Side-chain replacements in a nanobody against a LuxR-family regulator

The surface covered by this nanobody lies mainly on two helical stretches of a putative LuxR-family transcriptional regulator from Cyanophyceae. One stretch combines small and nonpolar side chains with arginine. The other is largely hydrophobic and leads into a short C-terminal tail, where backbone groups are available for hydrogen bonding. All structures and binding outcomes described here are computed, and none is measured.

Target sequence: MAQPGPAFPGPSPAFSPGVSAAGTPPVATPAEARVLGLVCRGHSNRDIATALVVSVRTVESHISSLLAKTGCRNRTQLLIWALSAE

Starting nanobody sequence: QVQLQESGGGLVQPGGSLRLSCAASGFTSIRYIDSWVRQAPGEGREWVSDITSGRGLIFYADSVKGRFTIARDNVKNTLYLLMDSLKSDDTAVYYCARYEIQLGEGVTVREHWGQGTQVTVSS

Folding the sequences together gives this model.
């Protein structure tokens, strides 16, 4: 009997250098990679903070760093950047 | 209409390798995340790995990093999980999932799941 897919508890892993497509992101720290993975799933900063057991301010700092590294102006652009070809 | 179908599971000895496949059909979105998630007997579901659409950013759970490789063939619309150095703790039903991301007035996520394929690591 098929069931709806499970929720995703727990933290995202660090970036892997073995990406299958072009457009490897700038060097992200392990903490930034964890945050980016949850952003890609559409989680809010509050949800990310809860999942990673850190403060919302810490999540905001990581997102700001990711924005600077990717050249994105905001979180929505970061999400689009991560899901799209260049 | 949309469908995800896993295959490639089986019985393997510790230290062995398997390749799982997940065929995707009927999807029209260009923005999505493909995932592998596993569930061991009597336990909750454990996220394994993601790959994003487009540029293909890859993420792994710490428990599998260095041993598992996620890959996607965009021509065949097929997601893979290459599992090396298998351990008894890797015994689980492995599911593939696709999270479709729709951008409009906000972000909407639509989840799709396969039926799962059994992987058993036993000596």
């Amino acid at each position: 009997m098929a069931q709806p897919g499970p929720a995703f508890p727990g933290p995202s892993p660090a970036f892997s250098p073995g990406v299958s497509a072009a457009g490897t992101p700038p060097v992200a720290t392990p903490a930034e990679a964890r945050v980016l993975g949850l952003v890609c799933r559409g989680h809010s900063n509050r949800d990310i903070a809860t999942a990673l057991v850190v403060s919302v301010r810490t999540v905001e700092s990581h997102i700001s760093s990711l924005l600077a590294k990717t050249g994105c102006r905001n979180r929505t652009q970061l999400l689009i950047w991560a899901l799209s070809a260049e | 209409q949309v469908q995800l179908q896993e295959s490639g599971g089986g019985l393997v000895q510790p230290g062995g390798s398997l390749r799982l496949s997940c065929a995707a059909s009927g999807f029209t979105s260009i923005r999505y995340i493909d995932s592998w998630v596993r569930q061991a007997p009597g336990e909750g579901r454990e996220w394994v790995s993601d790959i994003t659409s487009g540029r293909g950013l890859i993420f792994y759970a710490d428990s599998v990093k260095g041993r598992f490789t996620i890959a996607r063939d965009n021509v065949k619309n097929t997601l893979y999980l290459l599992m090396d150095s298998l351990k008894s703790d890797d015994t689980a039903v492995y599911y593939c999932a696709r999270y479709e991301i729709q951008l409009g007035e906000g972000v909407t996520v639509r989840e799709h799941w396969g039926q799962g394929t059994q992987v058993t690591v036993s000596s």

Residues are numbered sequentially along each chain, without an antibody numbering scheme. In the starting model, the nanobody's CDR2 loop forms hydrogen bonds to the target backbone from Trp81 to Ser84, and its Asp50 forms a salt bridge with target Arg41. CDR1 and CDR3 both pack around target Leu83. Every replacement is in the nanobody, and each mutant is built from and compared with the best design so far.

1. Leu57Glu puts a carboxylate in place of a CDR2 leucine that rests against target Pro25, Trp81 and Ala82. Predicted affinity decreases sharply. The mutant cannot be placed on the target with confidence, so its contacts are unknown. A likely reason for the loss is that glutamate must shed water to enter this nonpolar patch and finds no countercharge there.

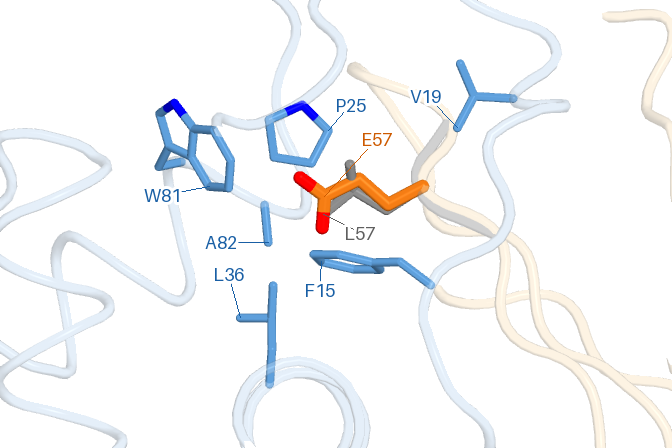
Leu57Glu near target Pro25, Trp81 and Ala82, with the old side chain in gray, the new one in orange and target residues in blue. Here and below, any dashes link polar atoms that lie close in one sampled model; the discussion ignores those that don't recur across predictions.

2. Thr52Arg/Ile58Val alters two CDR2 residues. Thr52 lies against target Cys40 and Leu83 and hydrogen-bonds to the backbone of Ala82, whereas Ile58 only grazes target Val19. The mutant comes out far behind in the prediction and has no reliable pose. Arginine is probably too long for the space that threonine fills, although the effects of the two replacements cannot be separated.

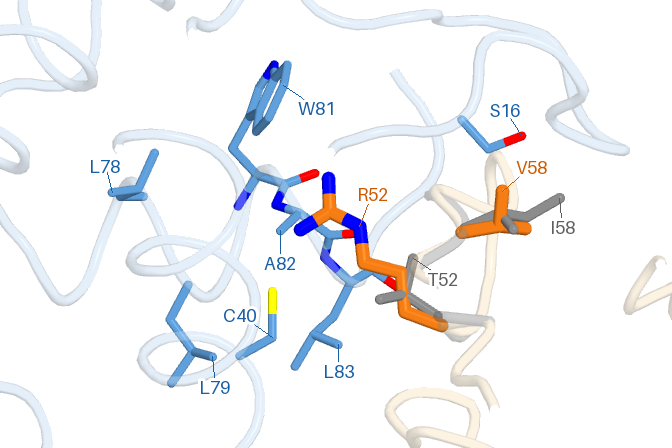
Thr52Arg/Ile58Val with target Cys40, Trp81, Ala82 and Leu83.

3. Ser35Glu/Glu111Leu adds an acidic group to CDR1 and removes one from CDR3. Neither original residue keeps a steady contact with the target. The predicted effect is negative, and the binding geometry becomes uncertain. Direct contacts do not explain this result.

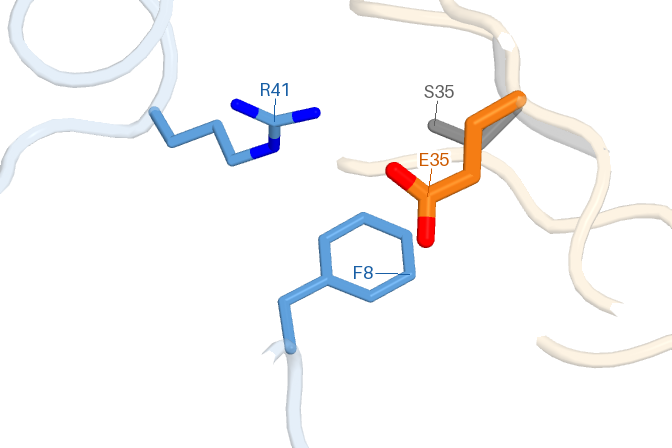
The Ser35Glu replacement with target Phe8 and Arg41.

4. Ser53Ala/Phe59Tyr removes one hydroxyl from CDR2 and adds another. Ser53 hydrogen-bonds to the backbone of target Leu83, and Phe59 covers target Leu36 and Gly37. Computed binding goes down, with no dependable model of the complex. Alanine cannot form a side-chain hydrogen bond, and tyrosine brings a polar group to a nonpolar contact, so either could be responsible.

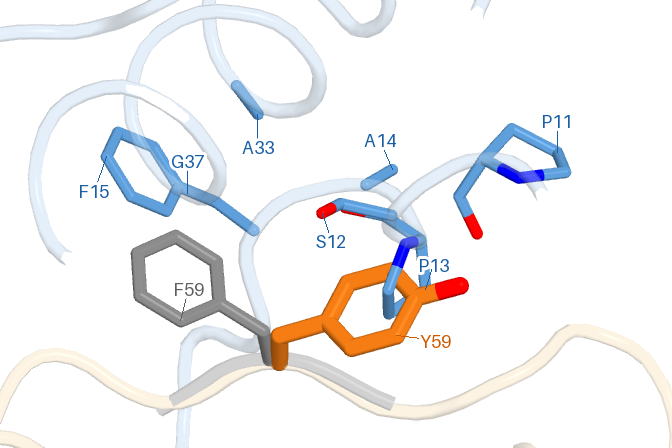
The Phe59Tyr replacement near target Phe15, Ala33 and Gly37.

5. Gly54Ile/Gly56Met gives side chains to two CDR2 glycines. Gly54 shares a main-chain hydrogen bond with target Leu83, and Gly56 brushes target Ser20 and Ala21. The pair is expected to reduce affinity greatly, and no clear pose emerges. Glycine allows tight turns and close backbone approaches, which bulky side chains may obstruct at one or both positions.

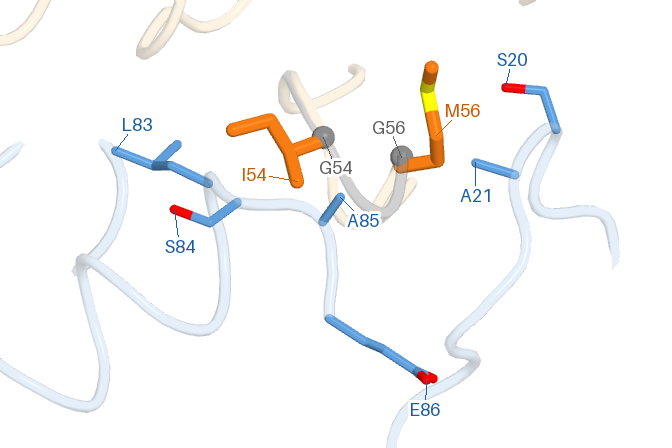
Gly54Ile/Gly56Met beside target Ser20, Ala21, Leu83 and Ser84.

6. Arg55His replaces a CDR2 residue with several roles. Arg55 packs against target Trp81 and Ala82, hydrogen-bonds to the backbone of Trp81 and Ser84, and pairs its own main chain with that of Ser84. The predicted effect is strongly negative. The new contacts cannot be assigned, but histidine presumably lacks the reach and the array of hydrogen-bond donors that let arginine engage this end of the helix.

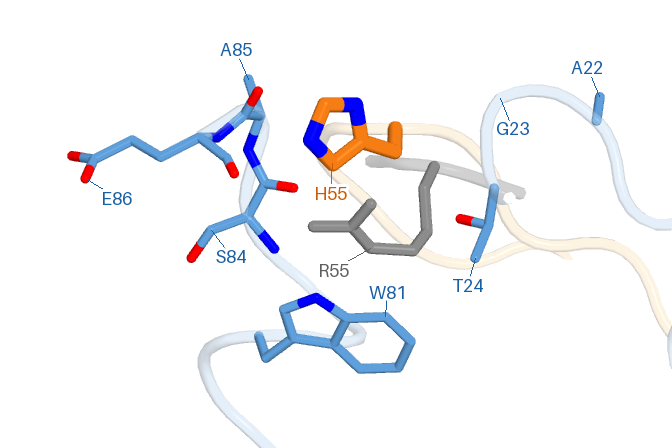
Arg55His with target Trp81, Ser84, Ala85 and Glu86.

7. Leu103Phe enlarges a CDR3 side chain that touches target Ile80. Predicted affinity is essentially unchanged. In a shifted pose, the ring meets target Thr76, Leu79 and Leu83 as well as Ile80, so a broader contact need not be a more favorable one. The replacement is not carried forward.

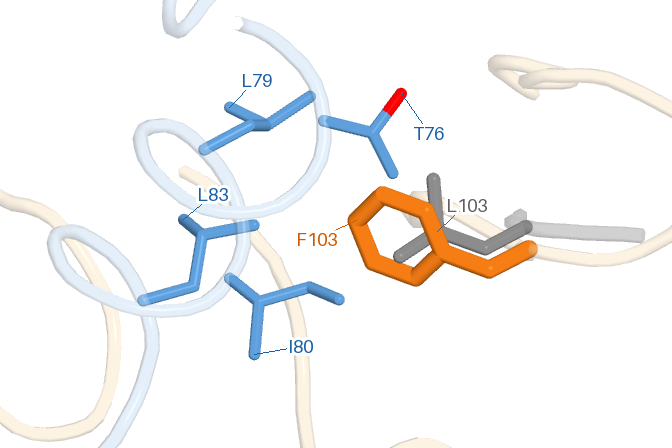
Leu103Phe with target Thr76, Leu79, Ile80 and Leu83.

8. Leu57Thr/Leu103Trp changes both the leucine on target Pro25, Trp81 and Ala82 and the leucine on target Ile80. Computed binding goes down steeply, and the nanobody's placement is unresolved. Threonine may be too short and polar for its patch, in keeping with the Leu57Glu result, but the bulk of tryptophan could also contribute.

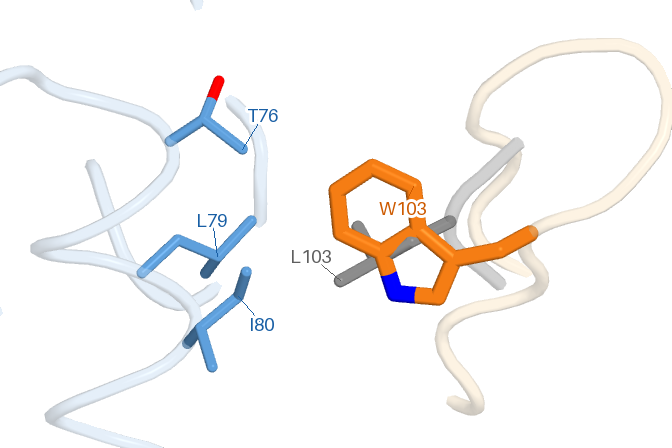
The Leu103Trp replacement near target Thr76, Leu79 and Ile80.

9. Ile51Tyr/Arg55Leu replaces an isoleucine in marginal contact with target Ser20, together with the arginine that bonds to the backbone of target Trp81 and Ser84. This mutant comes out behind in the prediction, without a trustworthy pose. Leucine offers nonpolar surface but no side-chain hydrogen bonds. That is a plausible cause, though the tyrosine may share in the loss.

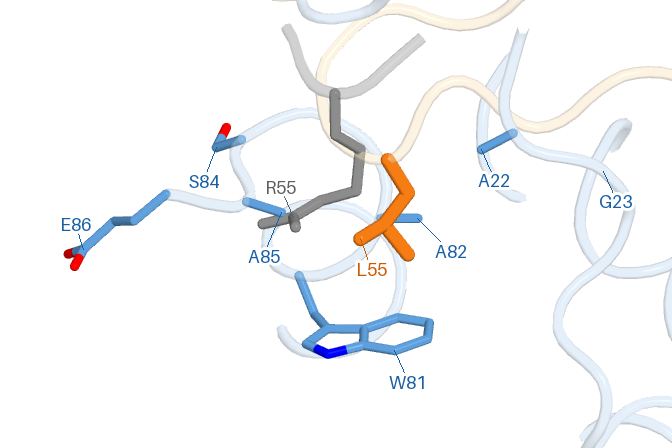
The Arg55Leu replacement with target Trp81, Ala82 and Ser84.

10. Arg55Phe places an aromatic ring where arginine meets target Trp81, Ala82 and Ser84. Predicted affinity decreases, and the complex is again poorly defined. Taken with the histidine and leucine mutants, this suggests that packing alone does not substitute for the hydrogen bonds of the guanidinium group.

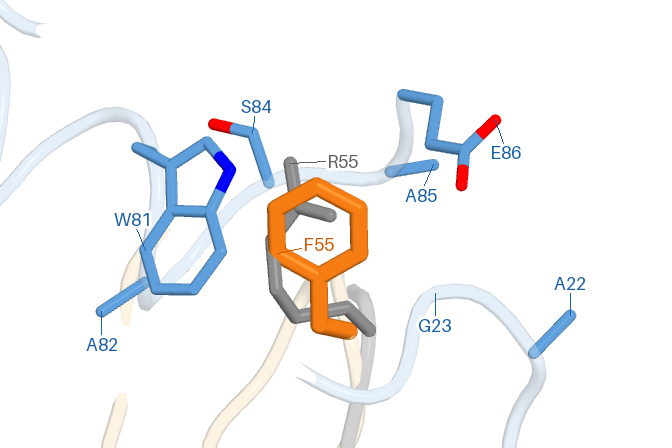
Arg55Phe near target Trp81, Ala82, Ser84 and Glu86.

11. Arg31Gln/Tyr32Met changes neighboring CDR1 residues. Arg31 leans on target Leu83, which Tyr32 touches only lightly. The replacements are expected to reduce affinity, and the model settles on no convincing arrangement. The long aliphatic stem of arginine may cover the leucine better than glutamine does, or the tyrosine may help shape the loop. The starting sequence is still the best design so far.

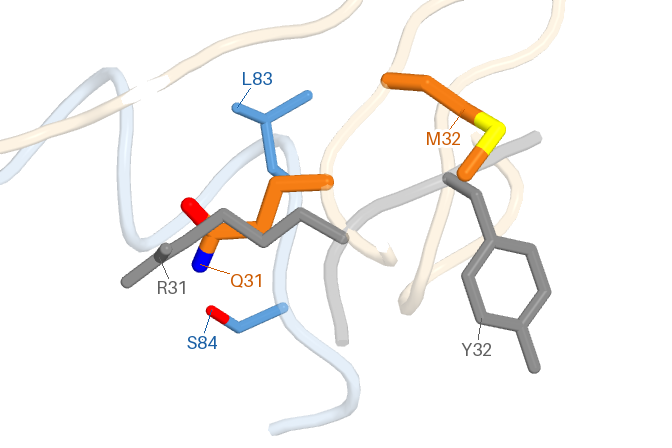
Arg31Gln/Tyr32Met beside target Leu83 and Ser84.

12. Ile101Val shortens by one carbon a CDR3 side chain that packs against target Leu83. Predicted affinity increases greatly. Valine keeps that contact, while the pose shifts and nanobody Gly54 loses its main-chain hydrogen bond to the same leucine. These contacts do not account for so large a gain, though the smaller side chain may let the surfaces settle together more comfortably. This mutant becomes the best design so far.

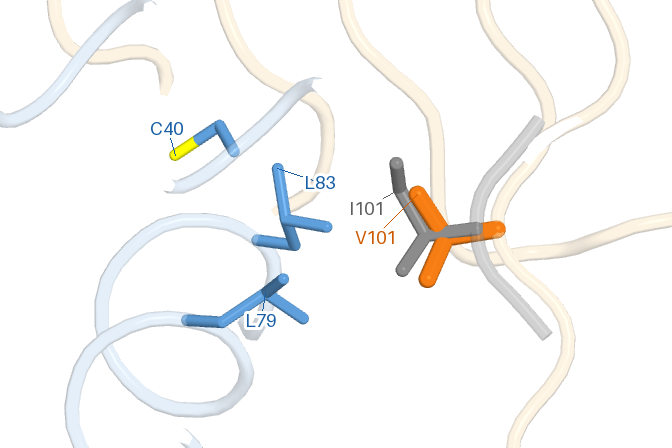
Ile101Val with target Cys40, Leu79 and Leu83.

13. Ile33Leu/Phe59Val moves a branch point in CDR1 and removes a ring from CDR2. In the current pose, Ile33 contacts target Cys40 and Arg41, and Phe59 contacts target Ala33 and Leu36. The mutant comes out far ahead in the prediction. The nanobody shifts again, with Leu33 on target Gly37 and Cys40 and Val59 on target Ala33 and Arg34. Nanobody Asp50 gains a salt bridge to target Arg34, while Arg55 loses its packing against target Ala82. A closer fit along this helix is a reasonable explanation, but the credit belongs to the pair, and both are kept.

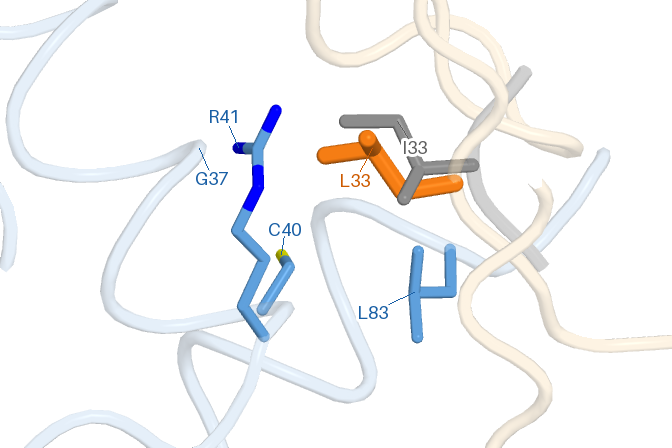
The Ile33Leu replacement with target Gly37, Cys40, Arg41 and Leu83.

14. Gly56Trp/Leu57Asn replaces a glycine that now has no steady target contact and a leucine that now rests on target Ala33. Computed binding goes down. In the altered pose, Trp56 reaches target Ser20, but Asn57 only skims target Ala33 and Leu36. The loss is consistent with a preference for a nonpolar residue at position 57, although removing the glycine may also strain the loop. Neither replacement is kept.

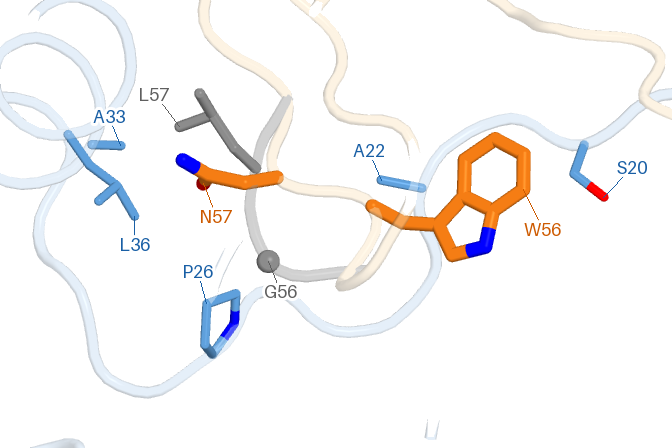
Gly56Trp/Leu57Asn near target Ser20, Ala33 and Leu36.

15. Arg31Leu/Ser35Tyr alters two CDR1 contacts. Arg31 still lies against target Leu83, and in the best design so far Ser35 hydrogen-bonds to target Arg41. Predicted affinity decreases markedly, and no pose can be assigned with confidence. Tyrosine may crowd a site suited to serine, but a cost from losing Arg31 cannot be excluded.

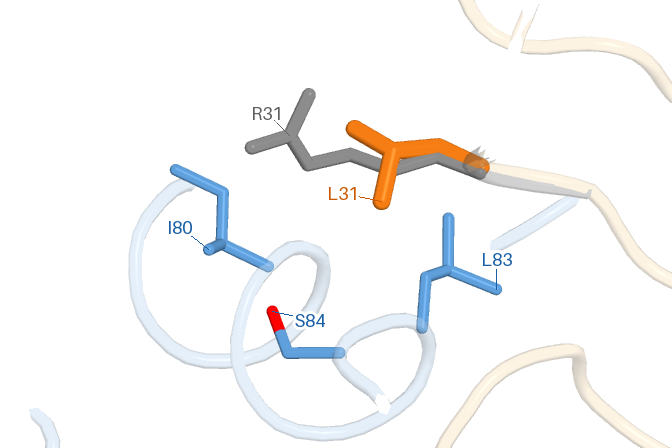
The Arg31Leu replacement with target Ile80, Leu83 and Ser84.

16. Ser35Glu, this time alone, puts a negative charge in place of the serine that hydrogen-bonds to target Arg41. The predicted effect is negative. Glu35 does form a salt bridge with Arg41, but the pose moves and nanobody Asp50 loses its own bridge to that arginine. The carboxylates appear to compete for one partner, so the new ion pair comes at the expense of an existing one. Serine is retained.

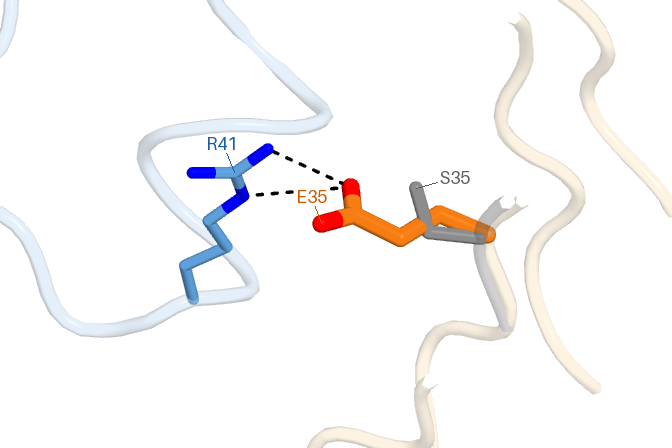
Ser35Glu and target Arg41.

17. Val59Ala/Val109Tyr trims a CDR2 valine lying on target Ala33 and Arg34 and enlarges a CDR3 valine lying on target Arg41. Computed binding goes up. Ala59 keeps the contact with target Ala33, and Tyr109 spreads across target Cys40, Arg41, Gly42 and Leu79. As the pose adjusts, nanobody Arg55 regains its packing on target Ala82, and Val101 reaches target Leu79. The ring may help by spanning both helices and the alanine by easing the approach, but their contributions are not isolated. Both are kept.

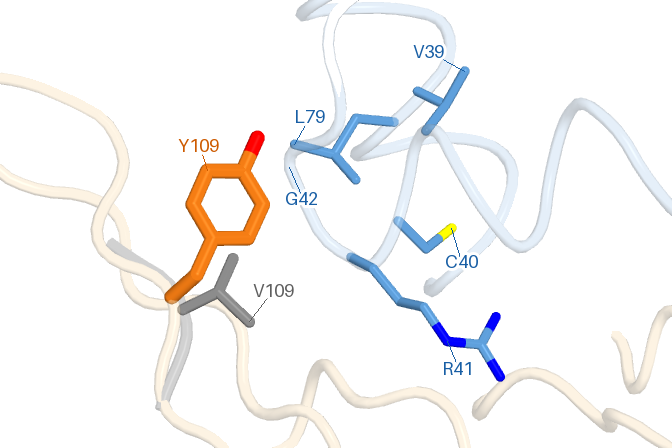
The Val109Tyr replacement with target Cys40, Arg41, Gly42 and Leu79.

The best design overall is mutant 17, which differs from the start by Ile33Leu/Phe59Ala/Ile101Val/Val109Tyr. It comes out far ahead of the starting nanobody in the prediction, and its interface is modelled with confidence.

Final nanobody sequence: QVQLQESGGGLVQPGGSLRLSCAASGFTSIRYLDSWVRQAPGEGREWVSDITSGRGLIAYADSVKGRFTIARDNVKNTLYLLMDSLKSDDTAVYYCARYEVQLGEGVTYREHWGQGTQVTVSS

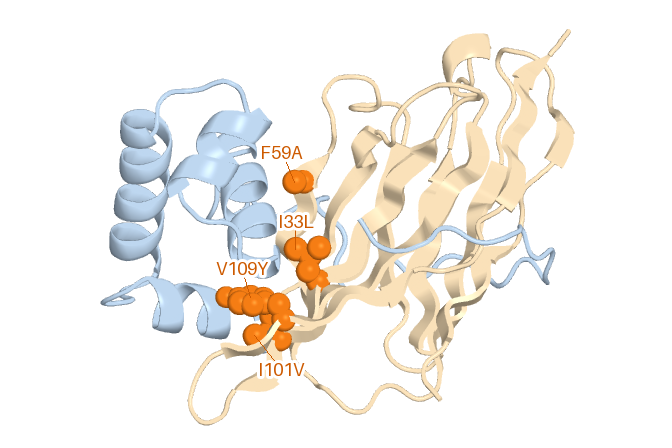
The final complex, with the target in pale blue, the nanobody in pale orange and the side chains that differ from the start as orange spheres.

Against this target, the predictions favor a binder with two polar anchors. At the target's C-terminal end, nanobody Thr52, Ser53 and Arg55 hydrogen-bond to the backbone from Trp81 to Ser84, and in the final model Arg55 also forms a salt bridge with target Glu86. Arginine is preferred at position 55 over the alternatives tried. At target Arg41, the favored arrangement is a single carboxylate, from Asp50, supported by the small, neutral Ser35.

Around these anchors, the predictions favor nonpolar side chains of well-matched size. Nanobody Leu57 covers target Trp81 and Ala82, while Val101, Leu103, Val107 and Arg31 cover the patch formed by target Leu79, Ile80 and Leu83. Valine is strongly preferred to isoleucine at position 101. Along the target helix from Ala33 to Arg41, the best combination has leucine at nanobody position 33, a small residue at 59 and tyrosine at 109, although each was introduced as part of a pair.

The predictions argue against a charged or polar residue at position 57, the loss of Arg55 and a second carboxylate at position 35. Less directly, the double mutants also argue against bulky side chains at positions 35, 52, 54 and 56. An added contact is favored only when it is worth more than the contacts it displaces.